The target is an anti-sigma factor from Gammaproteobacteria: MLNADMSIAAVAYSSTIGWQSSPSSTVSRKRFHLVGEAESGQVTSLVQYDPGASFPAHPHPGGEEILVLSGVFSDQTGDWPTGSYLLNPEGFTHAPYSKAGCRLLVKLRQYTGAKTIRLSLDSLEATESEGIDCRLLHSNTHEKTVVTKLEAGQAMGRTFEGGCEGFVLAGNVNVNGTVLRQHDWFRFPDGDSVRLLSHGCSVYLKFGAVSRLLSHP

The starting binder is a nanobody, numbered sequentially along its chain: QVKLEESGGGSVQAGGSLRLSCAASGHTDSIYAMGWFRQVPGKEREGVARIDTDDGTTWYADSVRDRFTISQDNAKNTVYLQMNSLKLEDTAIYYCTLYSGLDVLGKGGDIVWGQGTQVTVSS

Predicted complex (target, then binder):
């Protein structure tokens, strides 16, 4: 169990987490949250494939969400370069690999839908929400996932119905008084007031999902 | 745009040593690792070593583990590959690589490749 109580705000600094081996010795992880067992639980992680790395064929009960942060991630559906967003439906099966290596944000067992998403951040049109550049990755009746760009000095603050989860893609952002940097993670429960104050950043944000996740108080 | 400059290649007898250098310049925001690949003509590039520039964690291909050492000088955005106990099979073009994440504009994040430097090991 790691940051497993969804009623408690959590922050993780990726630079303070050691890389942990997966069942494949060529794929390593830094876990931000885990509910359940290491290989079958609900989990959000930073994942790194060494050059030439692969993972055996396996299914994804509870779905899989991937954002390719660097390099190229590959499976039977194609080669997915940096900036690719993949949403794999309940039960999706693949044998992923990476010839040059890659780094990913990965969420497992947090999506029970049937839709498949494949897109590139570069193909998305920015929309403005309260003066903030947002690019939509995924939405449904319960949750919304965006990438936001915040200029230095720009602020974003509100109470998030259903909670808020974030991951810093680039730059620095002050989140409720705590400075977070590239590849740092945060999560706030339903009803919390969250304020982001940018030092120049790009941030992955997921709204509305936290209240629907498995929680272990 | 990031530019990589490699140096230190050349010819050496088996059992000898060489030290490669790679300096990064330009827009180096969001760098989290640098490393080396190598390629024998007609074969695929293979990873050699990588160092995470934020915490110093290293990775090595099995074929070079315990013979090669990657290190960094953060003040100069420079990484080094110390290659000891060189073997004939280490002959290749060595490419410096830079791993960056997405930048604040949501762009970048590809692996950046140097132009390569030849290492030749002879008996």

Every structure and binding effect described here was computed, not measured.

## Step 1: S30N, D52H

The backbone of binder S30, in CDR1, hydrogen-bonded to target Q182. In CDR2, D52 hydrogen-bonded to target W19 and formed a salt bridge with R103. Together, the edits improved predicted affinity, and this became the working design.

N30 only grazed the target, while H52 hydrogen-bonded to target Q48 and R103. Binder D54 took over the salt bridge, which may have offset the lost charge, and binder Y99 settled against target A100.

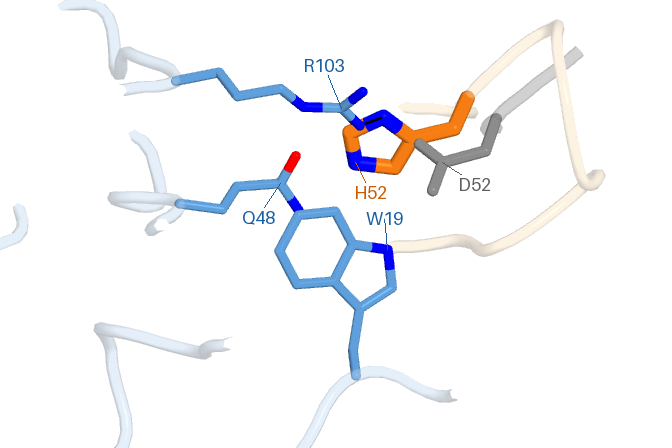
D52H near target W19, Q48 and R103, with the old side chain gray, the new one orange and target residues blue. In every panel, a dashed line is a polar contact in that particular model; the text follows the consensus of the predictions, so the two can differ.

## Step 2: Y32E, V104P, D110E

Binder Y32 hydrogen-bonded to target S70 and lay against R103. In CDR3, V104 touched target A170 and C201, while D110 had no stable partner. The variant was predicted to be a better binder and became the working design.

E32 hydrogen-bonded to target S70 and Q182, P104 rested on target K149, and E110 stayed free. The added hydrogen bond may have helped, though no edit was isolated.

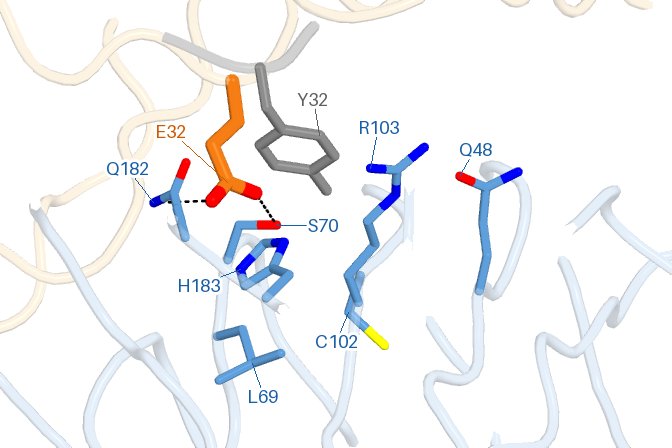
Y32E near target S70, R103 and Q182.

## Step 3: D54R, L105P

Binder D54 now only brushed target R103, and L105 leaned on target K149. Predicted binding dropped sharply.

The variant had no reliable placement. Arginine may have repelled target R103, or a second consecutive proline may have distorted CDR3.

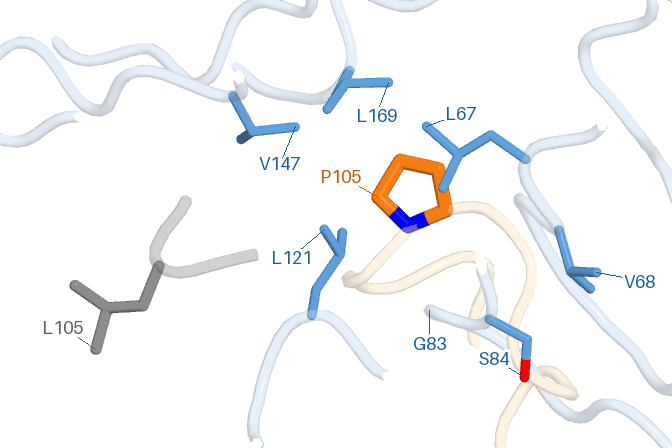
L105P overlaid on the earlier pose, near target L121, V147 and L169.

## Step 4: R50K, Y99R

Binder R50 formed a salt bridge with target D50 and touched P51. Binder Y99 covered target G71 and A100, hydrogen-bonding to the latter's backbone. The pair was a large predicted regression.

No dependable complex emerged. Lysine keeps arginine's charge but offers fewer hydrogen-bond geometries, and arginine cannot reproduce tyrosine's ring; either could have mattered.

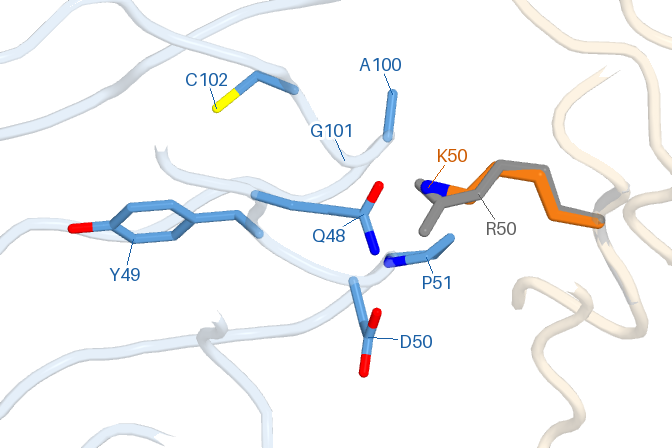
R50K overlaid on the earlier pose, near target D50 and P51.

## Step 5: P104Y

Binder P104 rested on target K149. With tyrosine, predicted affinity was roughly conserved, and the working design kept proline.

Y104 touched target K149, G200 and C201, so covering more surface apparently brought no benefit by itself.

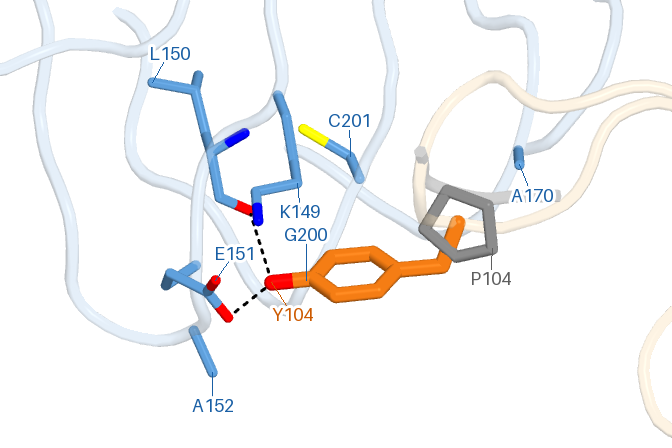
P104Y near target K149, G200 and C201.

## Step 6: E32K, Y99N, D103T

Binder E32 hydrogen-bonded to target S70 and Q182, Y99 covered target G71 and A100, and D103 skimmed target A170 and S202. The edits left a far poorer predicted binder.

Its position was uncertain. Plausible causes include a positive charge near target R103 and the loss of the tyrosine ring.

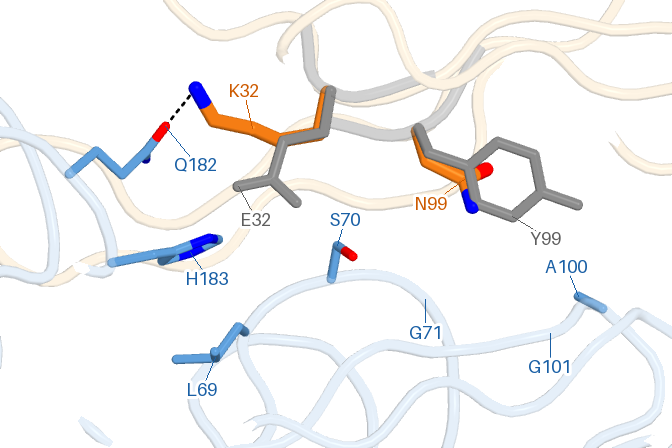
E32K and Y99N near target S70, G71, A100 and Q182.

## Step 7: E32W, L102D, P104G

Binder E32 bonded to target S70 and Q182, L102 nestled among target L69, T82, L121 and L169, and P104 touched target K149. Modelled binding fell steeply.

No convincing arrangement was found. Burying aspartate among leucines is a likely penalty, although tryptophan's bulk and glycine's flexibility are also candidates.

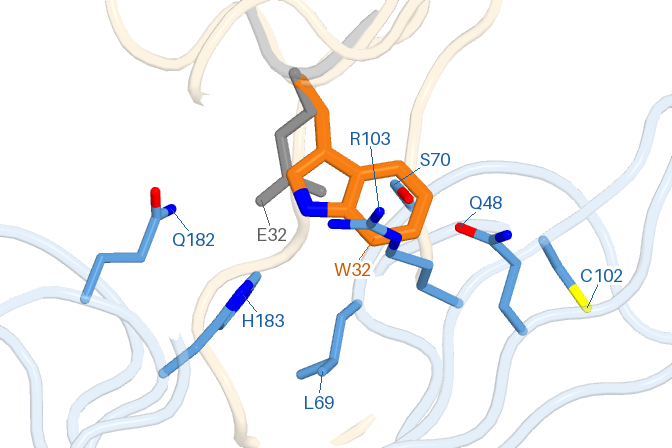
E32W overlaid on the earlier pose, near target S70, R103 and Q182.

## Step 8: Y99F, L102P, G108E

Binder Y99 hydrogen-bonded to the backbone of target A100, L102 occupied the target's leucine patch, and G108 grazed target T82. This was a major predicted setback.

The complex was poorly defined. Phenylalanine lacks the hydrogen-bonding hydroxyl, while proline and glutamate could each have reshaped the loop.

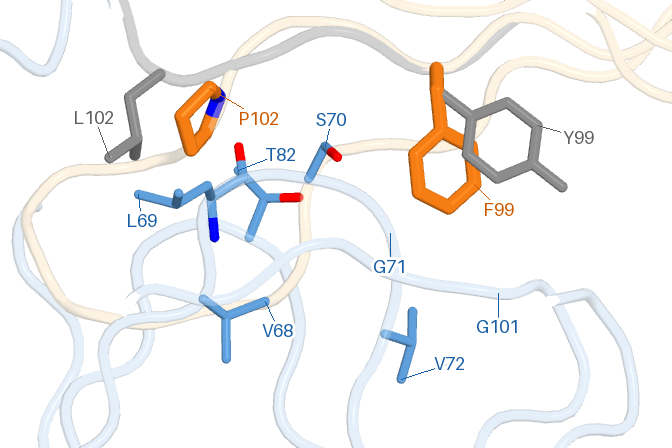
L102P and Y99F overlaid on the earlier pose, near target L69, G71 and T82.

## Step 9: Y99Q, L102V

Binder Y99 lay over target G71 and A100, and L102 reached target L69, T82, L121 and L169. Predicted affinity was severely compromised.

The binder found no trustworthy position. Valine is hydrophobic but may be too short here, and glutamine removed the ring at the same time.

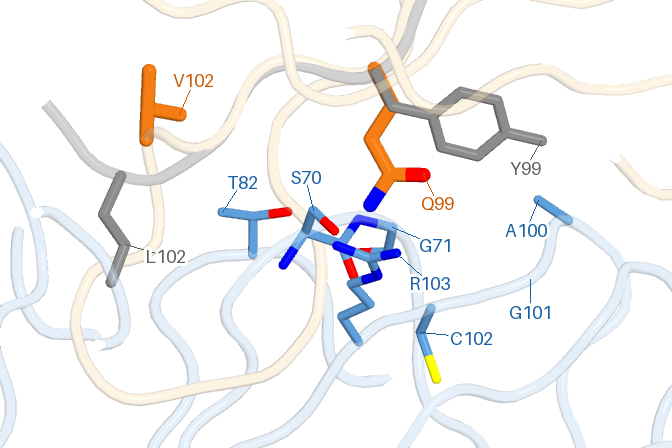
L102V and Y99Q overlaid on the earlier pose, near target G71, T82 and A100.

## Step 10: K107H

Binder K107 lay against target D122. Histidine left predicted binding essentially unchanged, and the working design kept lysine.

H107 touched the same residue, suggesting that this contact did not depend on a full positive charge.

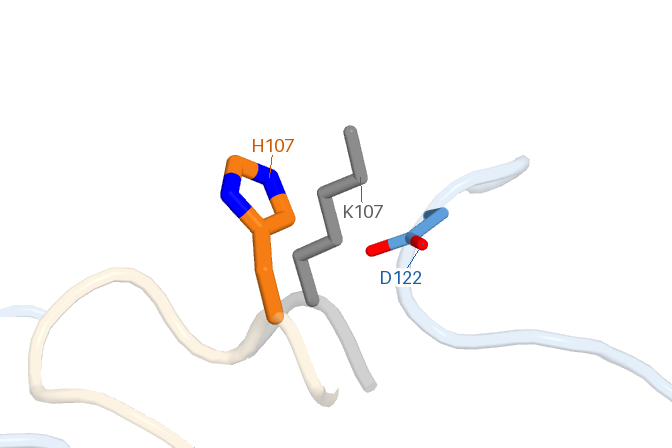
K107H beside target D122.

## Step 11: P104V

Binder P104 still rested on target K149. When the starting valine was restored, predicted binding rose, giving a new working design.

V104 fitted against target A170, G200 and C201. The backbones of binder L102, D103 and L105 gained hydrogen bonds to target L69, S202 and R135, respectively, although binder K107 left target D122. Valine probably seated the loop better than proline or tyrosine had. In hindsight, step 2 may have succeeded despite its proline.

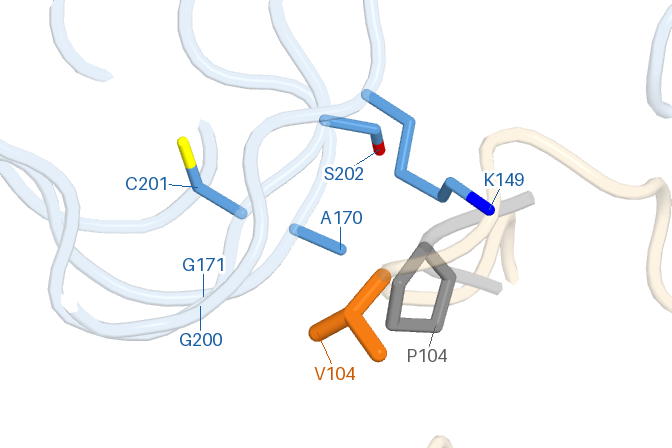
P104V near target K149, A170, G200 and C201.

## Step 12: E32L, H52D, L102I

Binder E32 now hydrogen-bonded to target S70 and formed a salt bridge with R103. H52 hydrogen-bonded to target Q48 and R103, and L102 occupied the leucine patch. The combination was a predicted improvement and became the working design.

L32 lay against target S70 and H183. D52 kept a hydrogen bond to target Q48 and assumed the salt bridge with R103. I102 retained target L69, L121 and L169 and reached L67 and G83, giving up T82 and the backbone bond to L69. Binder D55 also paired with target K30. Broader hydrophobic contact with preserved charge pairing could explain the gain, but the edits' shares are unknown.

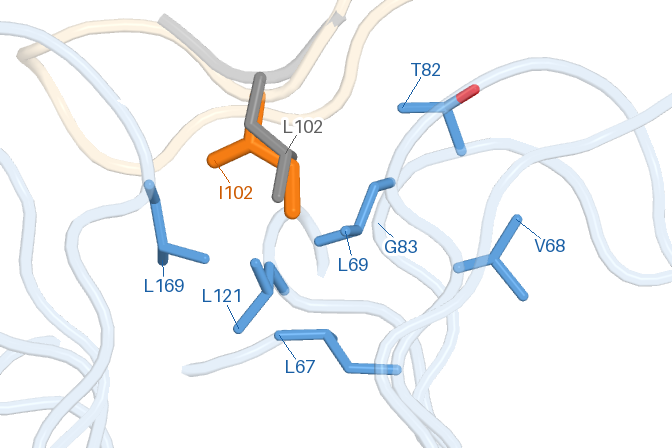
L102I among target L67, L69, L121 and L169.

## Step 13: L32A, Y99R, D103Y

Binder L32 touched target S70 and H183, Y99 covered target G71 and A100, and the D103 backbone bonded to target S202. Predicted affinity was greatly weakened.

No credible binding mode remained. Trimming leucine and replacing the ring may have removed two supports, while the new tyrosine could have crowded the loop.

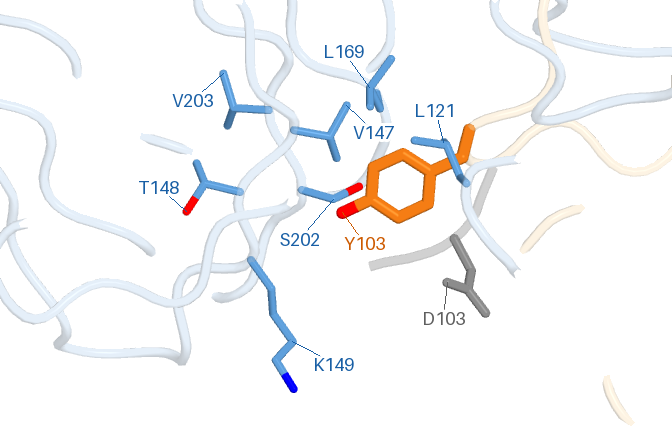
D103Y overlaid on the earlier pose, near target K149, L169 and S202.

## Step 14: N30R, G106Y, G109K

Binder N30 hydrogen-bonded to target Q182, the G106 backbone bonded to target R135, and G109 brushed target T82. The result was predicted to be a much poorer binder.

Its placement was unresolved. Glycine permits tight turns, so large replacements may have disrupted the shape of CDR3.

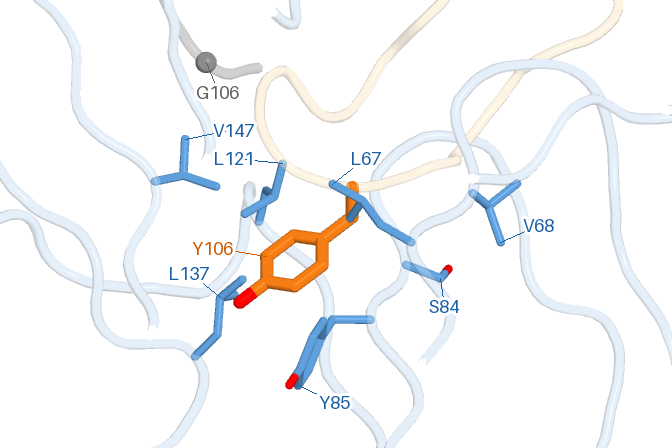
G106Y overlaid on the earlier pose, near target L67, L121 and V147.

## Step 15: G101F, L105Y, G109N

Binder G101 skimmed target L69 and T82, and G109 also skimmed T82. L105 touched target K149 and bonded through its backbone to R135. Computed binding dropped heavily.

No reliable complex formed in the prediction. There may have been too little room for the added rings.

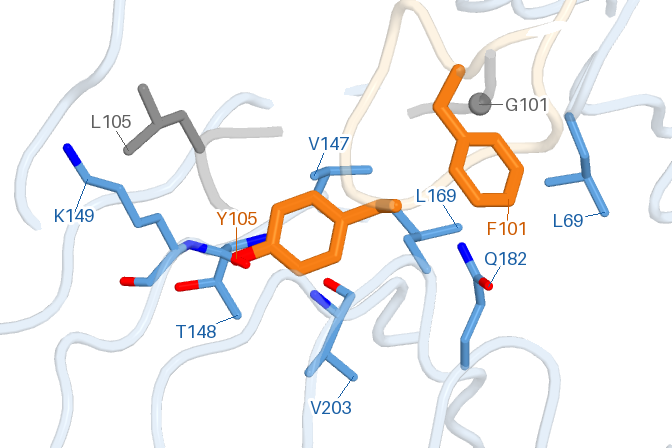
L105Y and G101F overlaid on the earlier pose, near target L69, K149 and L169.

## Step 16: S100R, V104P, G109A

Binder S100 lightly touched target L69, S70 and T82, V104 sat on target A170 and C201, and G109 grazed target T82. This was a steep predicted regression.

The binder's position was again doubtful. Proline had been tolerated at 104 earlier, at a cost, so the bulky arginine or the lost glycine probably contributed.

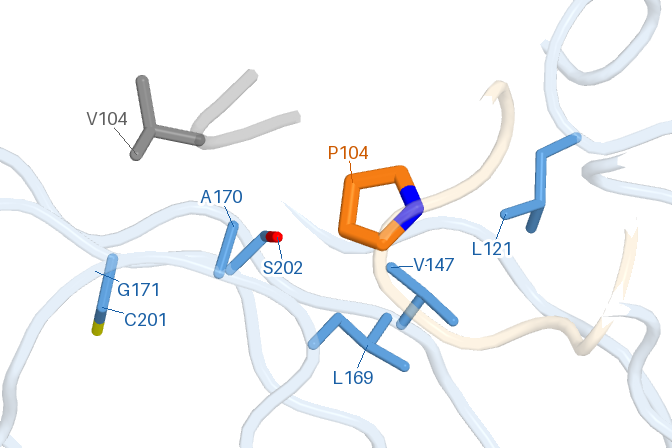
V104P overlaid on the earlier pose, near target A170 and C201.

## Step 17: D52S, G109L, E110Q

Binder D52 bonded to target Q48 and R103, while G109 and E110 only brushed target T82. Predicted affinity suffered badly.

No well-defined complex emerged. Serine cannot form the salt bridge, but histidine had served here without one, so serine's short reach or the glycine replacement may have mattered more.

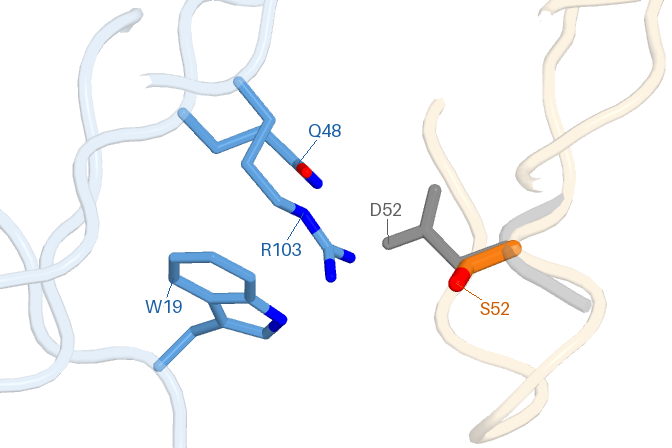
D52S overlaid on the earlier pose, near target W19, Q48 and R103.

## What the predictions favor

The best design came from step 12. It had a confidently modelled interface and was predicted to bind far better than the start, differing by S30N, Y32L, L102I and D110E.

Its sequence: QVKLEESGGGSVQAGGSLRLSCAASGHTDNILAMGWFRQVPGKEREGVARIDTDDGTTWYADSVRDRFTISQDNAKNTVYLQMNSLKLEDTAIYYCTLYSGIDVLGKGGEIVWGQGTQVTVSS

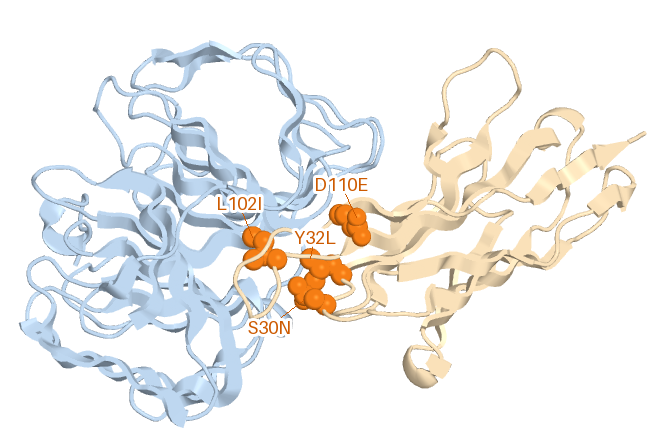
The final complex, with the target pale blue, the binder pale orange and side chains changed from the start as orange spheres.

The predictions favor a hydrophobic CDR3 core: isoleucine or leucine at binder 102 for the target's leucine patch, and valine at 104 against target A170 and C201, the only gain isolated to one edit. Tyrosine at binder 99 covers target G71 and A100, with backbone bonds to target R135 and S202 securing the rest of the loop.

CDR2 supplies complementary charges: binder R50 for target D50, D52 and D54 for target R103, and D55 for target K30. Binder W59 and F37 cover target P51. In CDR1, the best design placed asparagine at 30 by target Q182 and leucine at 32 by target S70 and H183.

The predictions discourage positive charge near target R103, replacing binder Y99, short or charged residues at binder 102, proline at 104, and enlarging CDR3 glycines. Except for proline at 104, these warnings rest on combined edits, so individual blame remains uncertain.